# Shaping a nanobody interface against CcdB

The target is the bacterial protein CcdB: MSKRVLVVDDSNLMRHCIVSCLAEAGHSVVGKARDGGEAVALYRELLPDVVTMDVTMRGKDGIAAAREILDFDPGASIVFYTLIEGPGIAKQLKEIPMLNVIRKGDEQELLRALEAKA

The starting nanobody, numbered sequentially along its chain: EVQLLESGGGEVQPGGSLRLSCAASGFTFSKSRMSWYRQAPGKQREWVSVINIKGYTRYAESVKGRFTISRDNAKNTLYLQMSSLRAEDTAVYYCAKHDVTRGGVGDYWGQGTLVTVKP

Folding the sequences together gives this model.
């Protein structure tokens, strides 16, 4: 099922790769953000079906953005797509309810996480 | 189990109006983000509108100003009020429930209701 996706990553190369991966799978990328502040603003504007969210970004990071998005829209679907490992970030991610975390580069797992159930 | 049942479709003249309903059961409707999608013959399914649990709404540009999404949490029912209908609005309309789980993003769909705008 085609989903309306907001892609959030501060790397131009990674954003392009994610957008290409999602488009080839038949999803619609309705917005692209370079940081958490843009992510929150675009989320409010678009109310996308799902956000693919990097964690480590300049300014507002992905965890802070996710918290703001969930405060605005408690039913928001956020999939973290990130390289972050380590106990500090892992602890913060566990504190966000309904969290799905996918390692950057695992495109099949990313697509599976966006798959609608019949 | 989650069930979504769309109704209210039919044939209508250009410029006419219809109200679609989606009866929901098997989940806490008031805590679910809900959407309408549509699929015209030979085309891909496209997003029409969304309403979140706080009542914020968004619309596809092609329907903005003509369609109104709403919800009645007491009746577990989602609505789409359609007005100023055009031939290009002819499609099967689907109610969708969005869900988030620890293992992924899950969505549920109804069977759809057909809207035909006569030429």
């Amino acid at each position: 099922m085609s989903k309306r996706v907001l892609v959030v990553d501060d790397s131009n190369l990674m954003r392009h790769c994610i957008v290409s991966c999602l488009a080839e799978a038949g999803h619609s990328v309705v917005g692209k953000a370079r940081d958490g502040g843009e992510a929150v603003a675009l989320y409010r504007e678009l109310l996308p079906d799902v956000v693919t969210m990097d964690v480590t970004m300049r300014g507002k990071d992905g965890i802070a953005a996710a918290r703001e998005i969930l405060d605005f829209d408690p039913g928001a679907s956020i999939v973290f797509y990130t390289l972050i490992e380590g106990p500090g970030i892992a602890k913060q991610l566990k504190e966000i309810p309904m969290l799905n975390v996918i390692r950057k580069g695992d495109e099949q797992e990313l697509l599976r996480a966006l798959e609608a159930k019949a | 189990e989650v069930q979504l049942l769309e109704s209210g479709g039919g044939e209508v003249q250009p410029g006419g109006s219809l109200r679609l309903s989606c009866a929901a059961s098997g989940f806490t409707f008031s805590k679910s983000r809900m959407s309408w999608y549509r699929q015209a013959p030979g085309k891909q399914r496209e997003w029409v509108s969304v309403i979140n649990i706080k009542g914020y709404t968004r619309y596809a540009e092609s329907v903005k100003g003509r369609f109104t999404i709403s919800r009645d949490n007491a009746k577990n029912t989602l609505y789409l009020q359609m007005s100023s209908l055009r031939a290009e609005d002819t499609a099967v309309y689907y109610c969708a429930k969005h869900d988030v789980t620890r293992g992924g993003v899950g969505d549920y769909w109804g069977q759809g209701t057909l809207v035909t705008v006569k030429p």

All structures and binding effects here are computed predictions, and none is an experimental finding.

## CDR2 and CDR3 contacts

The first mutant, V50F+Y56V+D107V, sharply lowers predicted binding. In the starting binder, Val50 rests against target Leu47, Tyr56 against target Phe72, and Asp107 forms a salt bridge with target Lys3. The mutant cannot be placed reliably on CcdB, and no single change can be blamed.

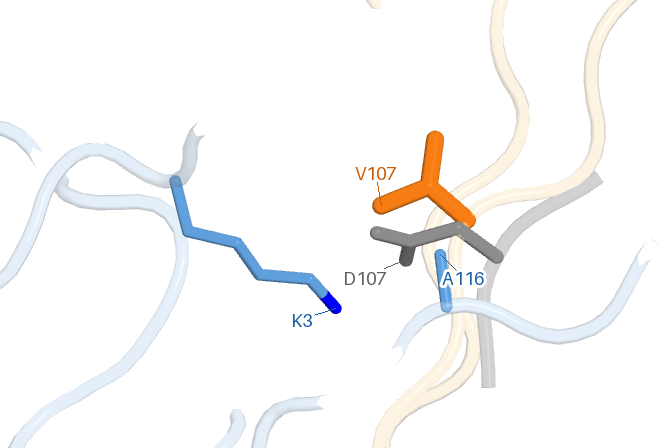
D107V overlaid on the earlier pose, with the old side chain gray, the new one orange, and target Lys3 and Ala116 blue. Throughout, dashed lines are the polar contacts of just the one model drawn; the text goes by what most predictions agree on, which may be fewer bonds.

K54W is predicted to make the binder bind far worse. Its Lys54 hydrogen-bonds to the backbone of target Asp71 and lies against Phe72 and Pro74. Tryptophan yields no dependable complex, perhaps because a rigid ring cannot reproduce lysine's flexible reach.

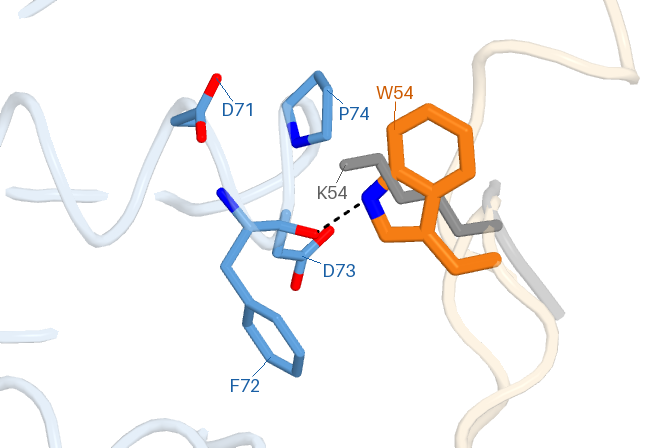
K54W beside target Asp71, Phe72, Asp73 and Pro74.

Following N52M, the modelled complex shows severely impaired binding. Binder Asn52 sits against target Asp73, where a longer, nonpolar methionine may fit poorly, though the mutant's placement is too uncertain to tell.

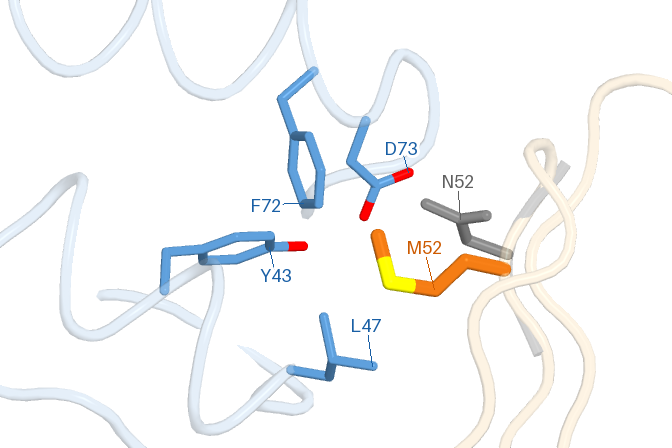
N52M among target Tyr43, Leu47, Phe72 and Asp73.

With R102E, the binder is expected to hold about as tightly as before. Its Arg102 hydrogen-bonds to the backbone of target Leu99, whereas glutamate finds no lasting partner, so that bond seems dispensable. The starting design remains the current lead.

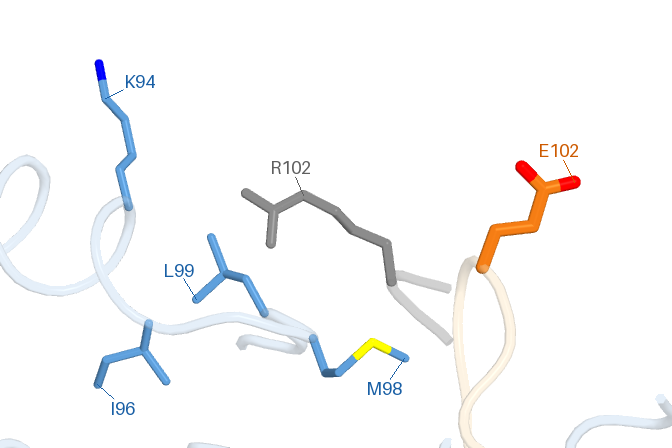
R102E near target Lys94, Ile96, Met98 and Leu99.

## The surface around target Leu47

The prediction is that R58A greatly strengthens binding, and it becomes the current lead. Binder Arg58 hydrogen-bonds to the backbone of target Arg44 and Glu45 and touches Leu47; alanine keeps only the Leu47 contact. Confining and partly desolvating a long, charged side chain may cost more here than its hydrogen bonds repay.

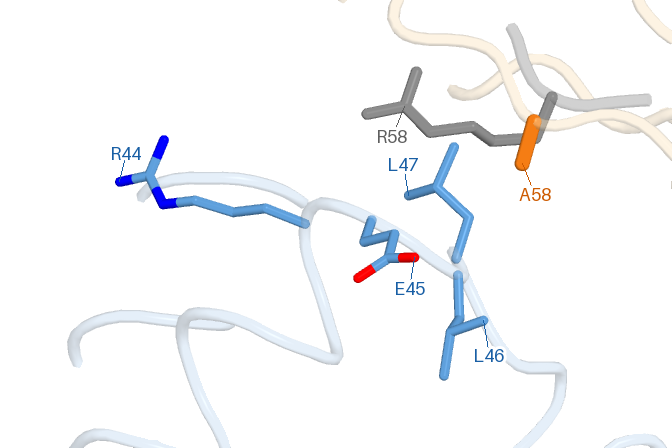
R58A beside target Arg44, Glu45, Leu46 and Leu47.

## CDR3 near target Asp49, Val50 and Ser77

Next comes V105I, and predicted binding holds steady. Binder Val105 only grazes the target, while isoleucine reaches target Val50 and Ser77 and makes a backbone-to-backbone hydrogen bond with Ala116. The added contacts bring no clear benefit, and the change is not kept.

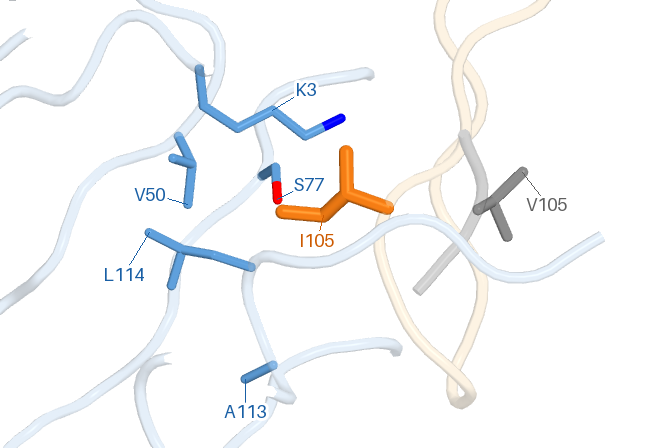
V105I, with the old binder overlaid on the new pose, near target Lys3, Val50 and Ser77.

H98Q makes little difference to computed binding. Binder His98 skims target Asp49, whereas glutamine settles against it and hydrogen-bonds to its backbone. Exchanging a bond to water for one to protein often gains little, which may apply here. The current lead stays.

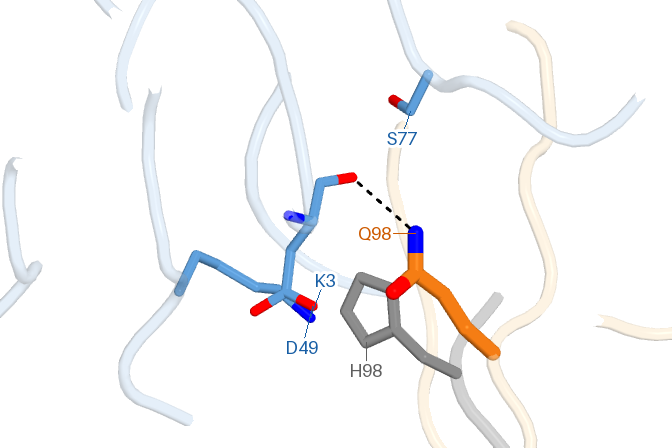
H98Q near target Lys3, Asp49 and Ser77.

Following V100K, modelled binding is essentially unchanged, so valine stays. Binder Val100 brushes target Ser77; the longer lysine reaches target Gly75 and hydrogen-bonds to the Pro74 backbone, apparently without net gain.

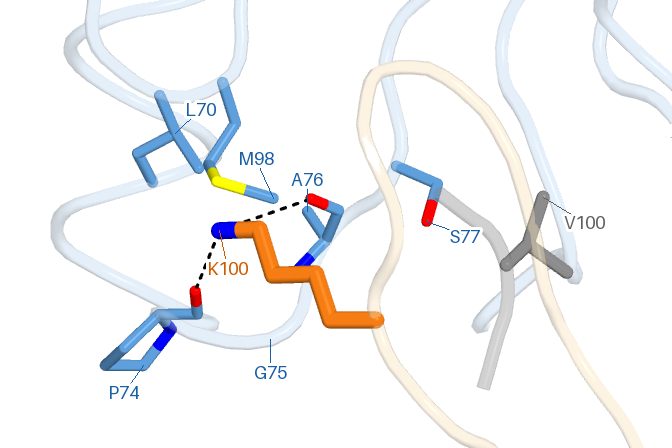
V100K, with the old binder overlaid on the new pose, near target Pro74, Gly75 and Ser77.

## The target loops carrying Asp49 and Asp73

With R33A+G103Y+D107Q, the binder is predicted to bind far more loosely and has no reliable placement. In the current lead, Arg33 hydrogen-bonds to the backbone of target Leu47 and Pro48 and forms salt bridges with Asp49 and Asp73. Binder Asp107 pairs with target Lys3, while Gly103 has no stable partner. Losing the arginine's network is a plausible cause, but this mutant does not isolate it.

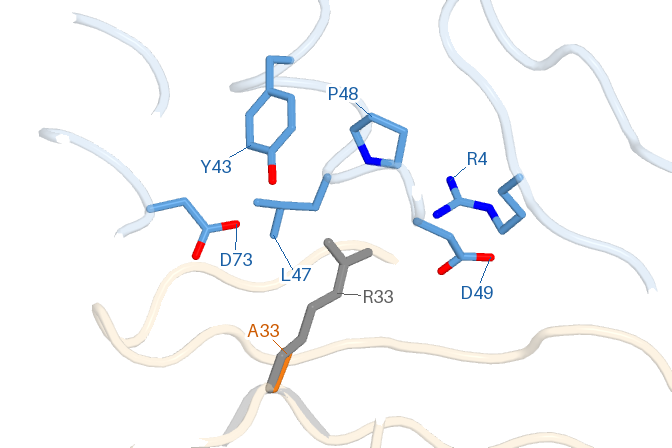
R33A overlaid on the earlier pose, among target Leu47, Pro48, Asp49 and Asp73.

The expectation is that N52T+H98Q+V105I strengthens binding, and all three changes enter the current lead. Binder Thr52 keeps the contact with target Asp73 and adds Leu47, plausibly through its methyl group. Binder Gln98 and Ile105 repeat the contacts they make individually. Meanwhile, binder Arg33 loses its salt bridge to target Asp49 but escapes the like charge of target Arg4. Since H98Q and V105I are each neutral alone, the gain may come from threonine or from the combination.

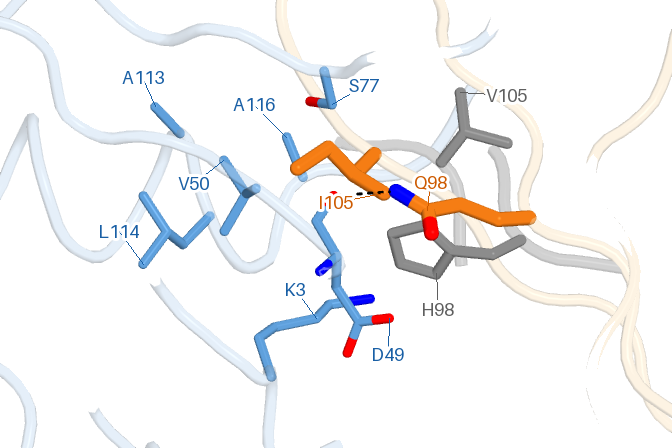
V105I and H98Q, with the old binder overlaid on the new pose, near target Asp49, Val50, Ser77 and Ala116.

The mutant K54G+Q98H+D107F shows a steep drop in predicted binding. Glycine gives up binder Lys54's hold on target Asp71 and Pro74, and histidine loses the backbone bond to target Asp49. Phenylalanine trades the salt bridge with target Lys3 for packing against Met1 and Lys3. These effects cannot be separated here.

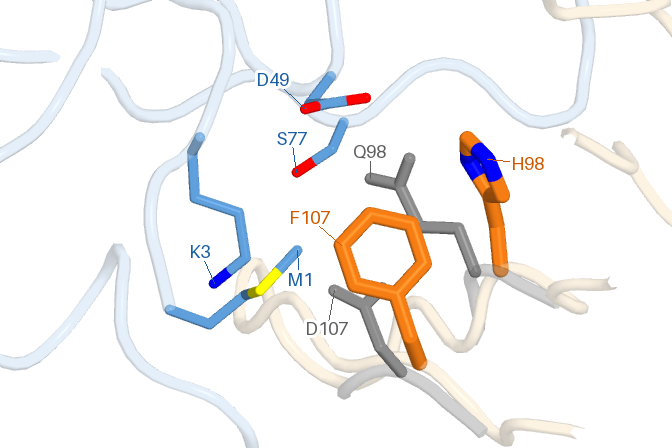
D107F and Q98H near target Met1, Lys3, Asp49 and Ser77.

## Along the CDR3 loop

Q98E+V100S+G103Y makes the binder bind worse in the model. Binder Glu98 gains a salt bridge with target Lys3, but loses glutamine's backbone bond and brings a negative charge close to target Asp49. That repulsion is a reasonable suspect, since binder Ser100 retains the contact with target Ser77 and Tyr103 hardly engages.

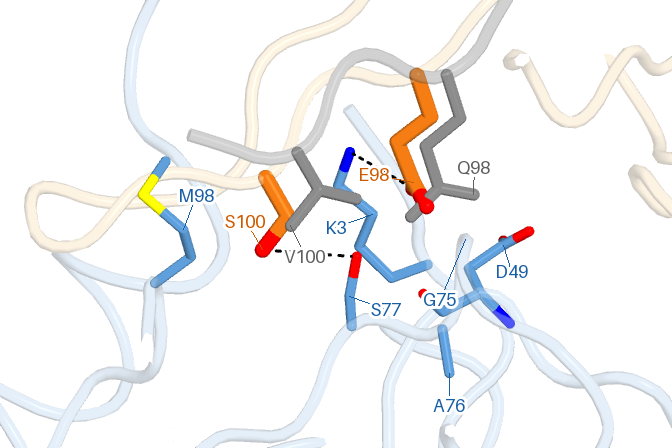
Q98E and V100S near target Lys3, Asp49 and Ser77.

Following G103Y alone, predicted binding is about the same, and glycine stays. Either residue only skirts target Ala113 and Ala116, although the mutant loses binder Gln98's backbone bond to target Asp49. This points toward Q98E or V100S as the source of the preceding loss.

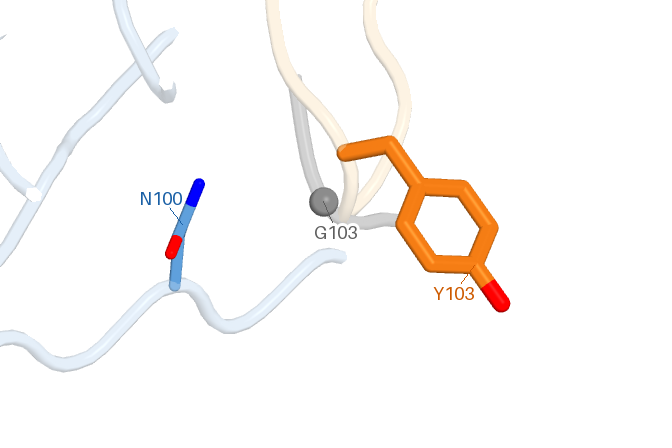
G103Y near target Asn100.

With G104S, the binder is expected to bind much like the current lead, which is retained. Serine, like glycine, makes only glancing contact around target Ala116, so its hydroxyl seems to add little.

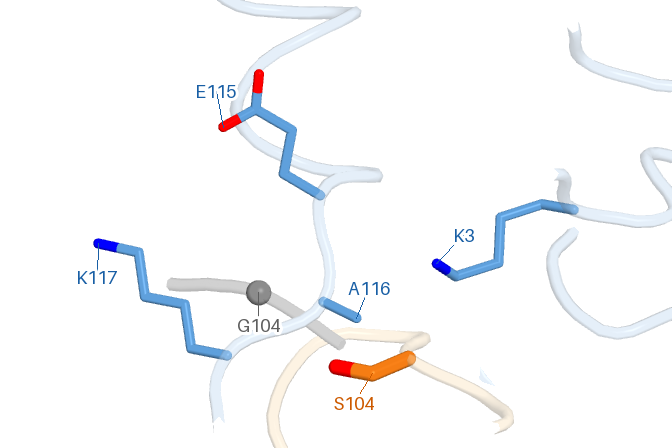
G104S, with the old binder overlaid on the new pose, near target Lys3, Glu115, Ala116 and Lys117.

## CDR1 and CDR2 along target Asp71 to Gly75

The prediction is that R33L greatly weakens binding, leaving no trustworthy complex. Leucine can supply neither binder Arg33's hydrogen bonds to the backbone of target Leu47 and Pro48 nor its salt bridge with Asp73. This single change suggests that the site depends on arginine's charged, hydrogen-donating tip.

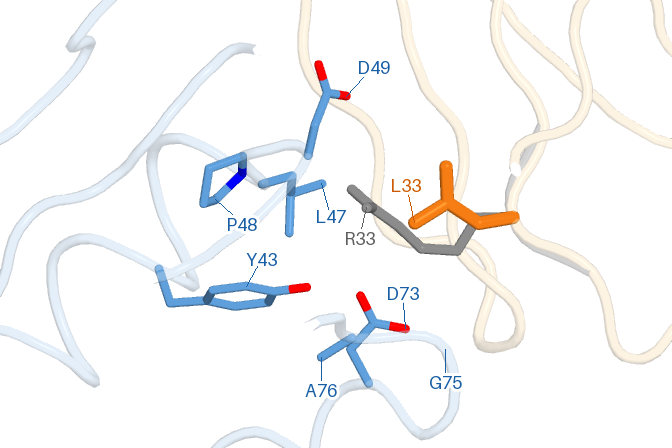
R33L overlaid on the earlier pose, among target Leu47, Pro48, Asp73 and Gly75.

Next is R33Q+T52N+I53F, and computed binding falls sharply, again without a dependable placement. Glutamine lacks the charge that binder Arg33 offers target Asp73. The other changes replace binder Thr52, beside target Leu47, and enlarge binder Ile53, against target Pro74. The result agrees with a need for arginine, though all three could contribute.

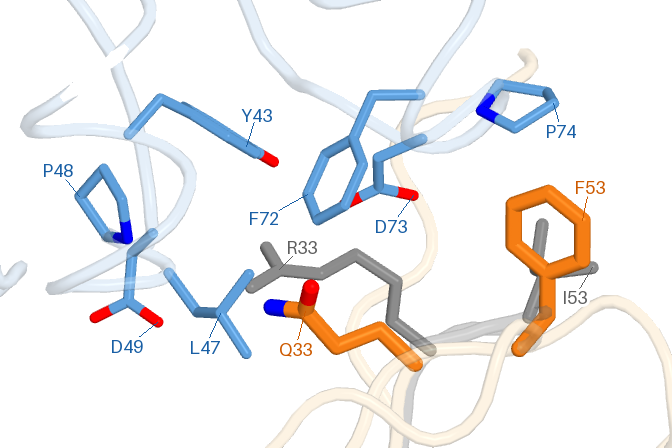
R33Q and I53F near target Leu47, Pro48, Asp73 and Pro74.

K54T is predicted to make binding far worse. Threonine loses the backbone bond to target Asp71 and scarcely reaches Pro74. With both tryptophan and threonine faring badly, binder position 54 appears to need lysine's long, flexible chain ending in a charged donor. That may also explain the loss in the mutant containing K54G.

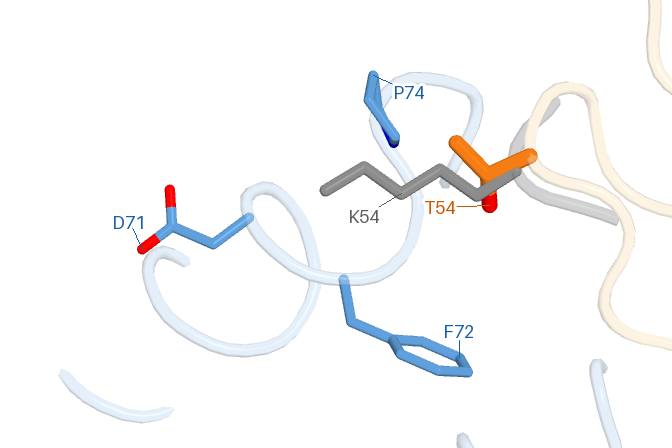
K54T beside target Asp71, Phe72 and Pro74.

## The target's N-terminus

Following D107Y, the modelled complex shows improved binding, and the change is kept. Binder Tyr107 gives up the salt bridge to target Lys3, lies against Met1 and Lys3, and hydrogen-bonds to Asp49. The backbone of binder Ile105 also gains a hydrogen bond to target Lys3. Tyrosine may suit this patch because its ring covers nonpolar atoms while its hydroxyl can serve the nearby acid.

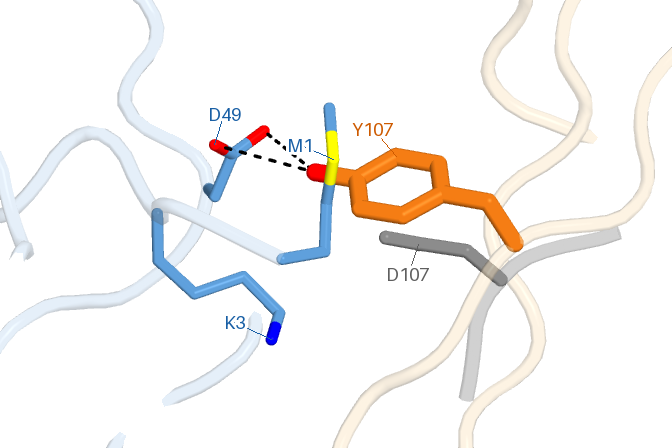
D107Y among target Met1, Lys3 and Asp49.

## The whole interface

The best design overall carries N52T+R58A+H98Q+V105I+D107Y. Its interface is modelled with confidence, and it is predicted to bind far better than the start.

Its sequence is: EVQLLESGGGEVQPGGSLRLSCAASGFTFSKSRMSWYRQAPGKQREWVSVITIKGYTAYAESVKGRFTISRDNAKNTLYLQMSSLRAEDTAVYYCAKQDVTRGGIGYYWGQGTLVTVKP

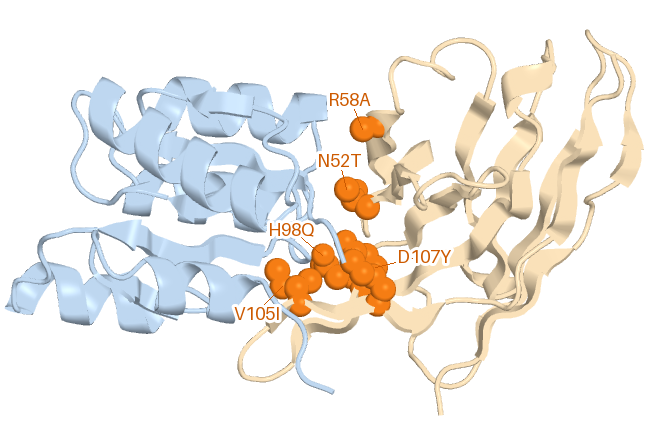
The final complex, with the target pale blue, the binder pale orange, and side chains that differ from the start as orange spheres.

The predictions favor a binder anchored by Arg33, against the target's Leu47 and Pro48 backbone and Asp73, and by Lys54, reaching the target's Asp71 backbone. Around target Leu47 they favor compact side chains: Ala58 and, as part of a combination, Thr52. Binder Val50, Ile53 and Tyr56 supply packing against target Leu47, Pro74 and Phe72, respectively, though none is tested alone.

In CDR3, the predictions favor tyrosine at 107, combining aromatic packing with a hydrogen bond. Uncharged Gln98 and hydrophobic Ile105 fit alongside it, although neither helps individually. Binder positions 100, 102, 103 and 104 tolerate the single changes tried, without benefit.

The predictions argue against replacing binder Arg33 or Lys54, against a long side chain such as methionine at 52 and, more tentatively, against a negative charge at 98 beside target Asp49.